The target is a putative beta-lactamase-inhibitor-like PepSY-like domain-containing protein from Brachyspira: MTNSLNLFIKITPSQLPENIRRFIASNYSKAKIVYIDKVKDQYEIKLSNGTYINFDKNGAWNYISSDDKLSENILPKTIASKIKNIMKKYNNAYVFEISKRIEFYRIRLTNSLEICIKNNGQLIIA

The starting design is a 72-residue minibinder: DDEVRRAIRRFLRRFFADFDLFLLDVKFLQPPVGGRYRALVEVADEQNRISFYIGDFLFRRGQLYLLSMRPA

The site lies mostly on the target's strands and their connecting loops. The binder's first helix faces target tyrosines (Tyr35, Tyr52, Tyr63) and acids (Asp37, Glu44, Asp67), while its strands meet a basic patch of target Arg101, Arg106 and Arg108.

All structures and binding outcomes here are computed, not measured. Each replacement is made in the working design, the best so far, and is carried forward only if it improves predicted binding.

## Design 1: R6Q

What does R6Q do to the binder's affinity? It raises the predicted affinity and is carried forward. In the first helix, binder Arg6 rests against target Tyr52 and forms a salt bridge with Asp67. Glutamine keeps the tyrosine contact and trades the bridge for hydrogen bonds to target Tyr63 and Ser65, while binder Arg14 gains contact with target Phe8. The shorter amide seems well matched to these hydroxyl-bearing neighbours.

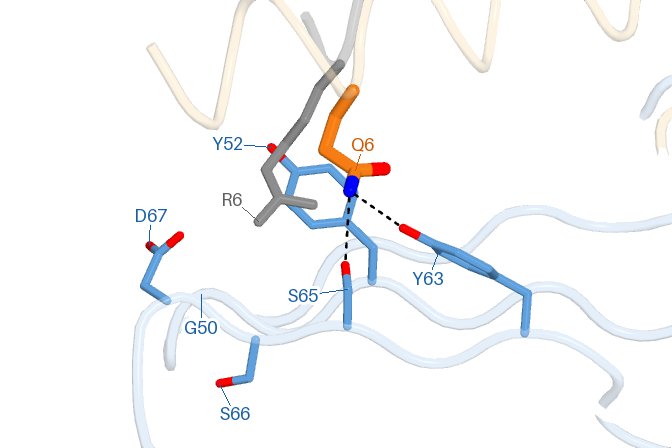
R6Q near target Tyr52, Tyr63, Ser65 and Asp67, with the old side chain gray, the new one orange and target residues blue. Only one of the repeated predictions is pictured each time, with dashes for its possible hydrogen bonds; the discussion ignores those that don't recur across predictions.

## Design 2: F16H

How does F16H alter the interaction? The predicted interaction is greatly diminished. Binder Phe16 has no steady target contact, so contacts do not explain why the histidine variant cannot be placed reliably. Phenylalanine may support the first helix within the binder's own fold.

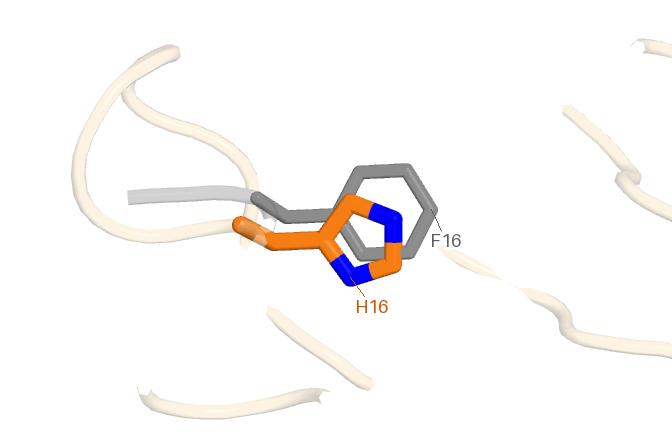
F16H, with no target residue close enough to draw.

## Design 3: E42Q

Is E42Q an improvement or a regression? A large regression in predicted binding. On the binder's second strand, Glu42 forms salt bridges with target Arg101 and Arg106. Glutamine is similar in size but neutral, and no dependable binding arrangement emerges, suggesting that the charge matters.

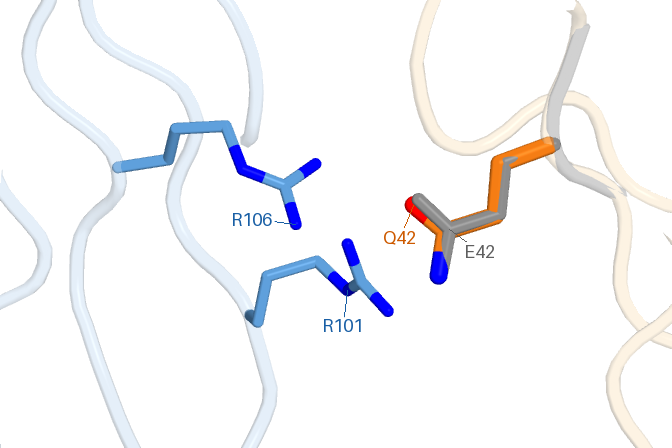
E42Q laid onto the working design's pose, beside target Arg101 and Arg106.

## Design 4: R10K

What does R10K do to affinity? It lowers the computed affinity. Binder Arg10, in the first helix, hydrogen-bonds to target Tyr35 and lies against Glu44. Lysine touches target Phe8, Tyr35 and Asp37 but lacks that hydrogen bond. Positive charge alone apparently cannot stand in for arginine's broad guanidinium group.

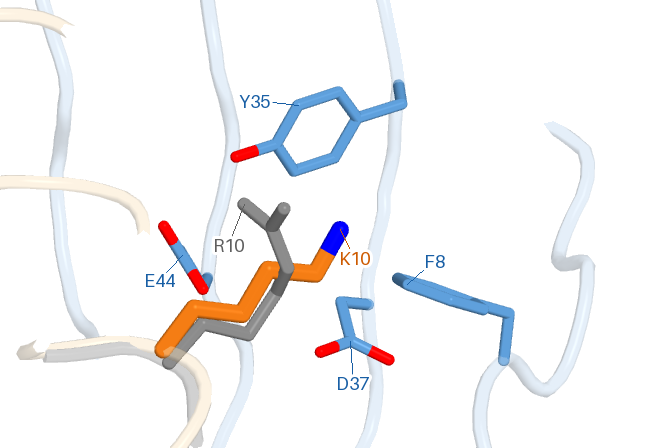
R10K among target Phe8, Tyr35, Asp37 and Glu44.

## Design 5: D20S

How does D20S change the interaction? It is predicted to weaken sharply. The binder's loop residue Asp20 only grazes target Lys40 in the working design, though they form a salt bridge in the starting one. Serine leaves the binder's placement uncertain, perhaps through lost attraction or an altered loop shape.

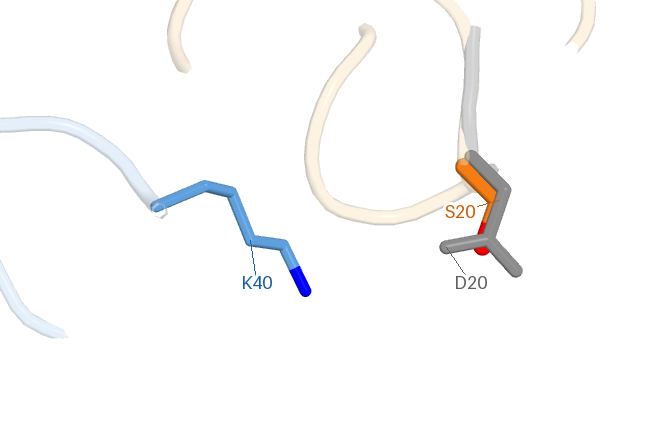
D20S overlaid on the working design's pose, with target Lys40.

## Design 6: D18S

Does D18S improve on the working design or fall behind it? It falls behind in predicted binding. Asp18, in the binder's first helix, makes only glancing contact with target Asn6, and the serine variant yields no trustworthy complex. So faint a contact does not explain the loss.

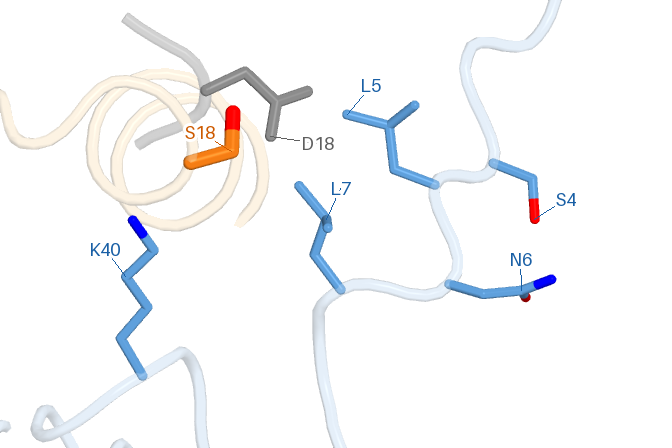
D18S near target Leu5, Asn6, Leu7 and Lys40.

## Design 7: R9I

What happens to affinity with R9I? The predicted affinity drops steeply. Binder Arg9 extends from the first helix to lie against target Tyr63, whereas the isoleucine variant has no reliable placement. A short, branched side chain probably cannot reproduce arginine's reach toward the ring.

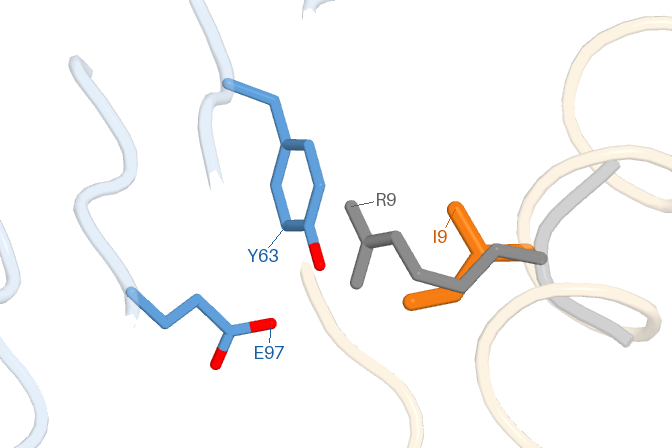
R9I with target Tyr63 and Glu97.

## Design 8: D20E

How does D20E affect the interaction? The modelled interaction is much diminished. Glutamate preserves the charge that binder Asp20 holds near target Lys40, yet the complex becomes uncertain. Since serine also fares badly, the loop may need aspartate's particular combination of length and charge.

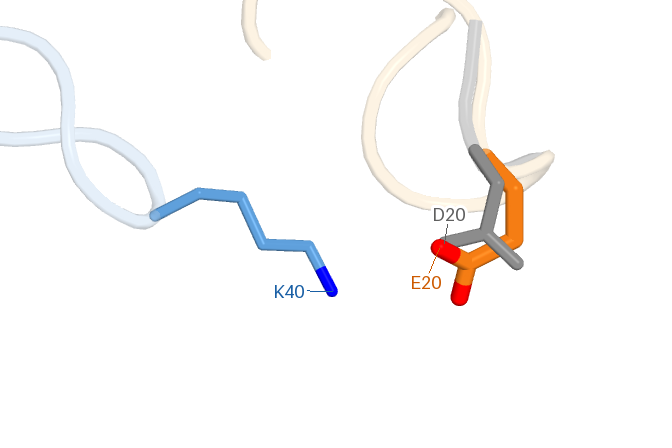
D20E superimposed on the working design's pose, beside target Lys40.

## Design 9: V26E

Is V26E a step forward or back? A step back in predicted binding. On the binder's first strand, the backbone of Val26 hydrogen-bonds to target Arg108. Glutamate loses that bond and sits near target Glu97, and binder Glu42 loses its salt bridge to target Arg106. Repulsion between the acids plausibly disturbs this region.

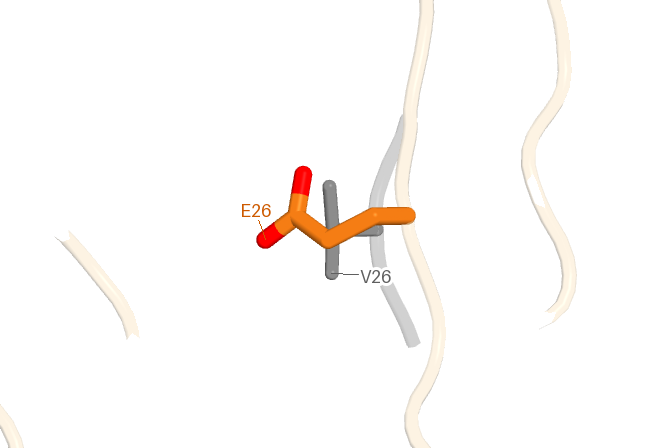
V26E, with no target residue near enough to be shown.

## Design 10: D25R

What does D25R do to affinity? It greatly lowers the expected affinity. Binder Asp25, also on the first strand, forms salt bridges with target Arg106 and Arg108. Reversing its charge leaves no convincing complex, probably because arginine would face other arginines.

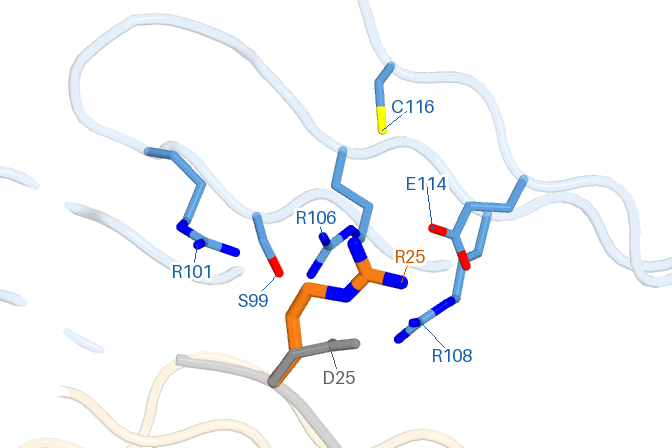
D25R laid onto the working design's pose, near target Arg101, Arg106, Arg108 and Glu114.

## Design 11: R10N

How does R10N alter the interaction? The predicted interaction is diminished. The binder sits differently, with Asn10 hydrogen-bonding to target Glu44 and Tyr52 in place of arginine's bond to Tyr35. New hydrogen bonds need not be a gain: the shorter side chain may make them only in a less favorable overall arrangement.

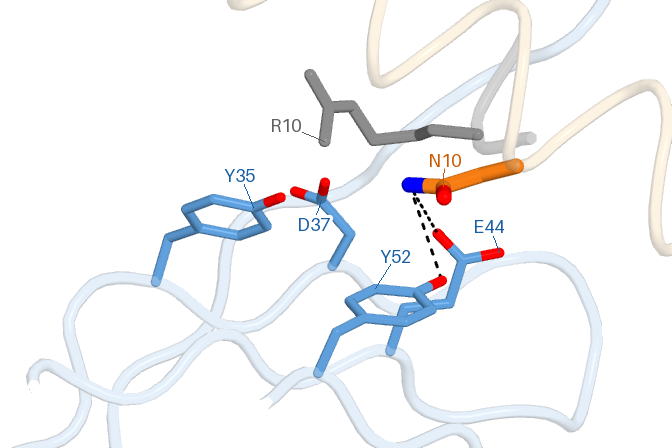
R10N among target Tyr35, Asp37, Glu44 and Tyr52.

## Design 12: R13P

Is R13P an improvement or a regression? A severe regression in computed binding. Binder Arg13 forms a salt bridge with target Glu44 and touches Asn54, while the proline variant cannot be positioned with confidence. Proline removes the charge and a backbone hydrogen-bond donor, so both the interface and the first helix may suffer.

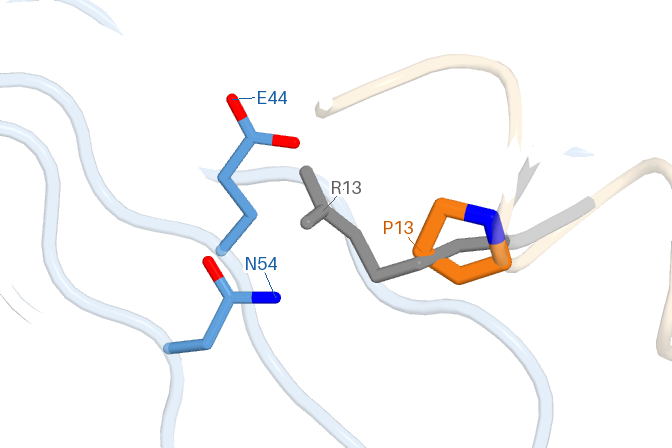
R13P overlaid on the working design's pose, with target Glu44 and Asn54.

## Design 13: Q6V

What effect does Q6V have on affinity? It lowers the predicted affinity. Valine still touches target Tyr52, but its side chain cannot hydrogen-bond to Tyr63 or Ser65. Binder Arg10 also trades contact with target Glu44 for a salt bridge to Asp37. Arginine, glutamine and valine at position 6 all reach Tyr52, so glutamine's advantage likely lies in its hydrogen bonds.

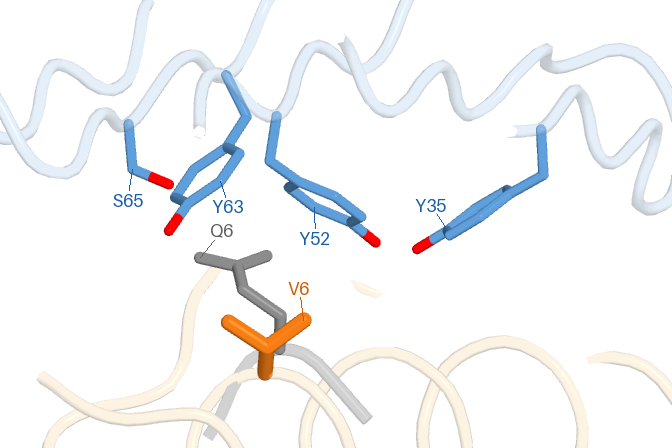
Q6V with target Tyr35, Tyr52, Tyr63 and Ser65.

## Design 14: R10E

How does R10E change the interaction? It is predicted to be far weaker. Replacing binder Arg10 removes the donor to target Tyr35 and would bring an acid near target Asp37 and Glu44. No reliable arrangement results, and repulsion may explain why glutamate costs more than lysine or asparagine.

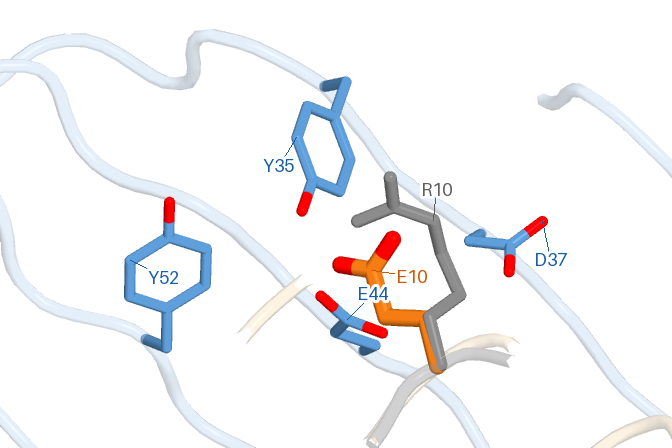
R10E laid onto the working design's pose, among target Tyr35, Asp37, Glu44 and Tyr52.

## Design 15: R13N

Is R13N better or worse than the working design? Far worse in predicted binding. Short, neutral asparagine cannot reproduce binder Arg13's salt bridge to target Glu44, and the binder's position is left unresolved. This suggests that proline's effect here involves more than helix disruption.

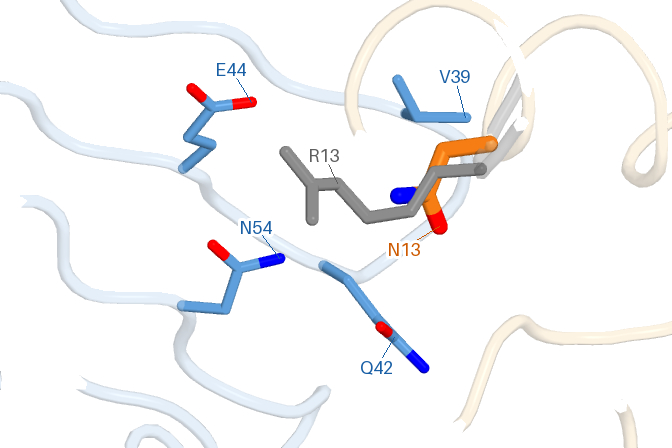
R13N superimposed on the working design's pose, near target Val39, Gln42, Glu44 and Asn54.

## Design 16: F22Q

What does F22Q do to affinity? It raises the predicted affinity, and the working design becomes R6Q+F22Q. On the binder's first strand, Phe22 leans against target Gln42, whereas glutamine only brushes Gln42 and Asn62. These light contacts do not account for the gain, though an amide may suit the polar surroundings better than a hydrophobic ring.

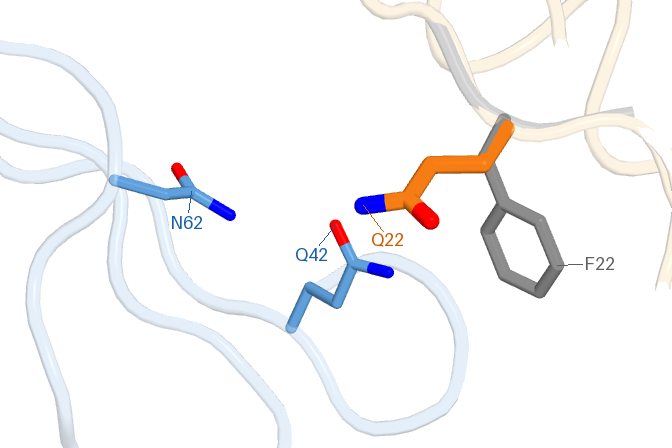
F22Q beside target Gln42 and Asn62.

## Design 17: D2R

How does D2R alter the interaction? The predicted interaction is greatly enhanced, and the replacement is kept. At the start of the first helix, binder Asp2 lies near the like-charged target Asp67. Arginine instead hydrogen-bonds to the backbone of target Ser66 and rests on Phe96.

Other contacts shift too. Binder Arg5 gains a salt bridge to target Glu97, though it also nears Arg108. Binder Arg10 exchanges its hydrogen bond to target Tyr35 and contact with Glu44 for a bridge to Asp37, and binder Glu3 loses its bridge to target Lys46. Relieved repulsion and new contacts probably both contribute.

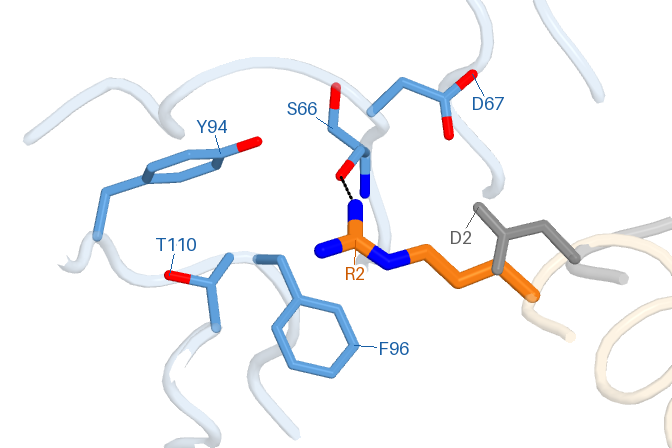
D2R near target Ser66, Asp67, Tyr94 and Phe96.

## What the target wants

The best design overall is D2R+R6Q+F22Q, with a confidently modelled interface and far better predicted binding than the start: DREVRQAIRRFLRRFFADFDLQLLDVKFLQPPVGGRYRALVEVADEQNRISFYIGDFLFRRGQLYLLSMRPA

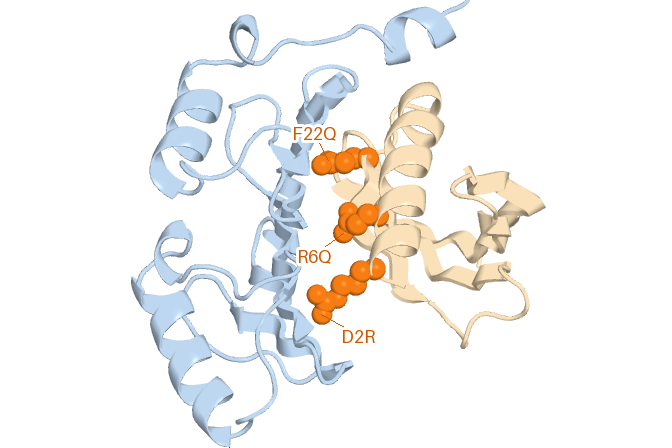
The final complex, with the target pale blue, the binder pale orange and the side chains of D2R+R6Q+F22Q as orange spheres.

Along the binder's first helix, the predictions favor arginine at position 2, by target Ser66 and Phe96, and glutamine at 6, bonding to target Tyr63 and Ser65. They also favor keeping arginines at 9, 10 and 13, facing target Tyr63, Asp37 and Asn54 respectively.

Elsewhere they favor acids opposite the target's basic residues: binder Asp20 for Lys40, Asp25 for Arg106 and Arg108, and Glu42 for Arg101 and Arg106. Glutamine is preferred at binder position 22, where it hydrogen-bonds to target Gln42 in the final model. Binder Phe16, Asp18 and Val26 each outperform the one alternative tried, despite little side-chain contact with the target.

The predictions argue against shortening the arginines at 9, 10 and 13, putting proline at 13, lengthening Asp20, removing the charge of the paired acids, or placing acids at binder positions 2, 10 and 26, where the target presents acids of its own.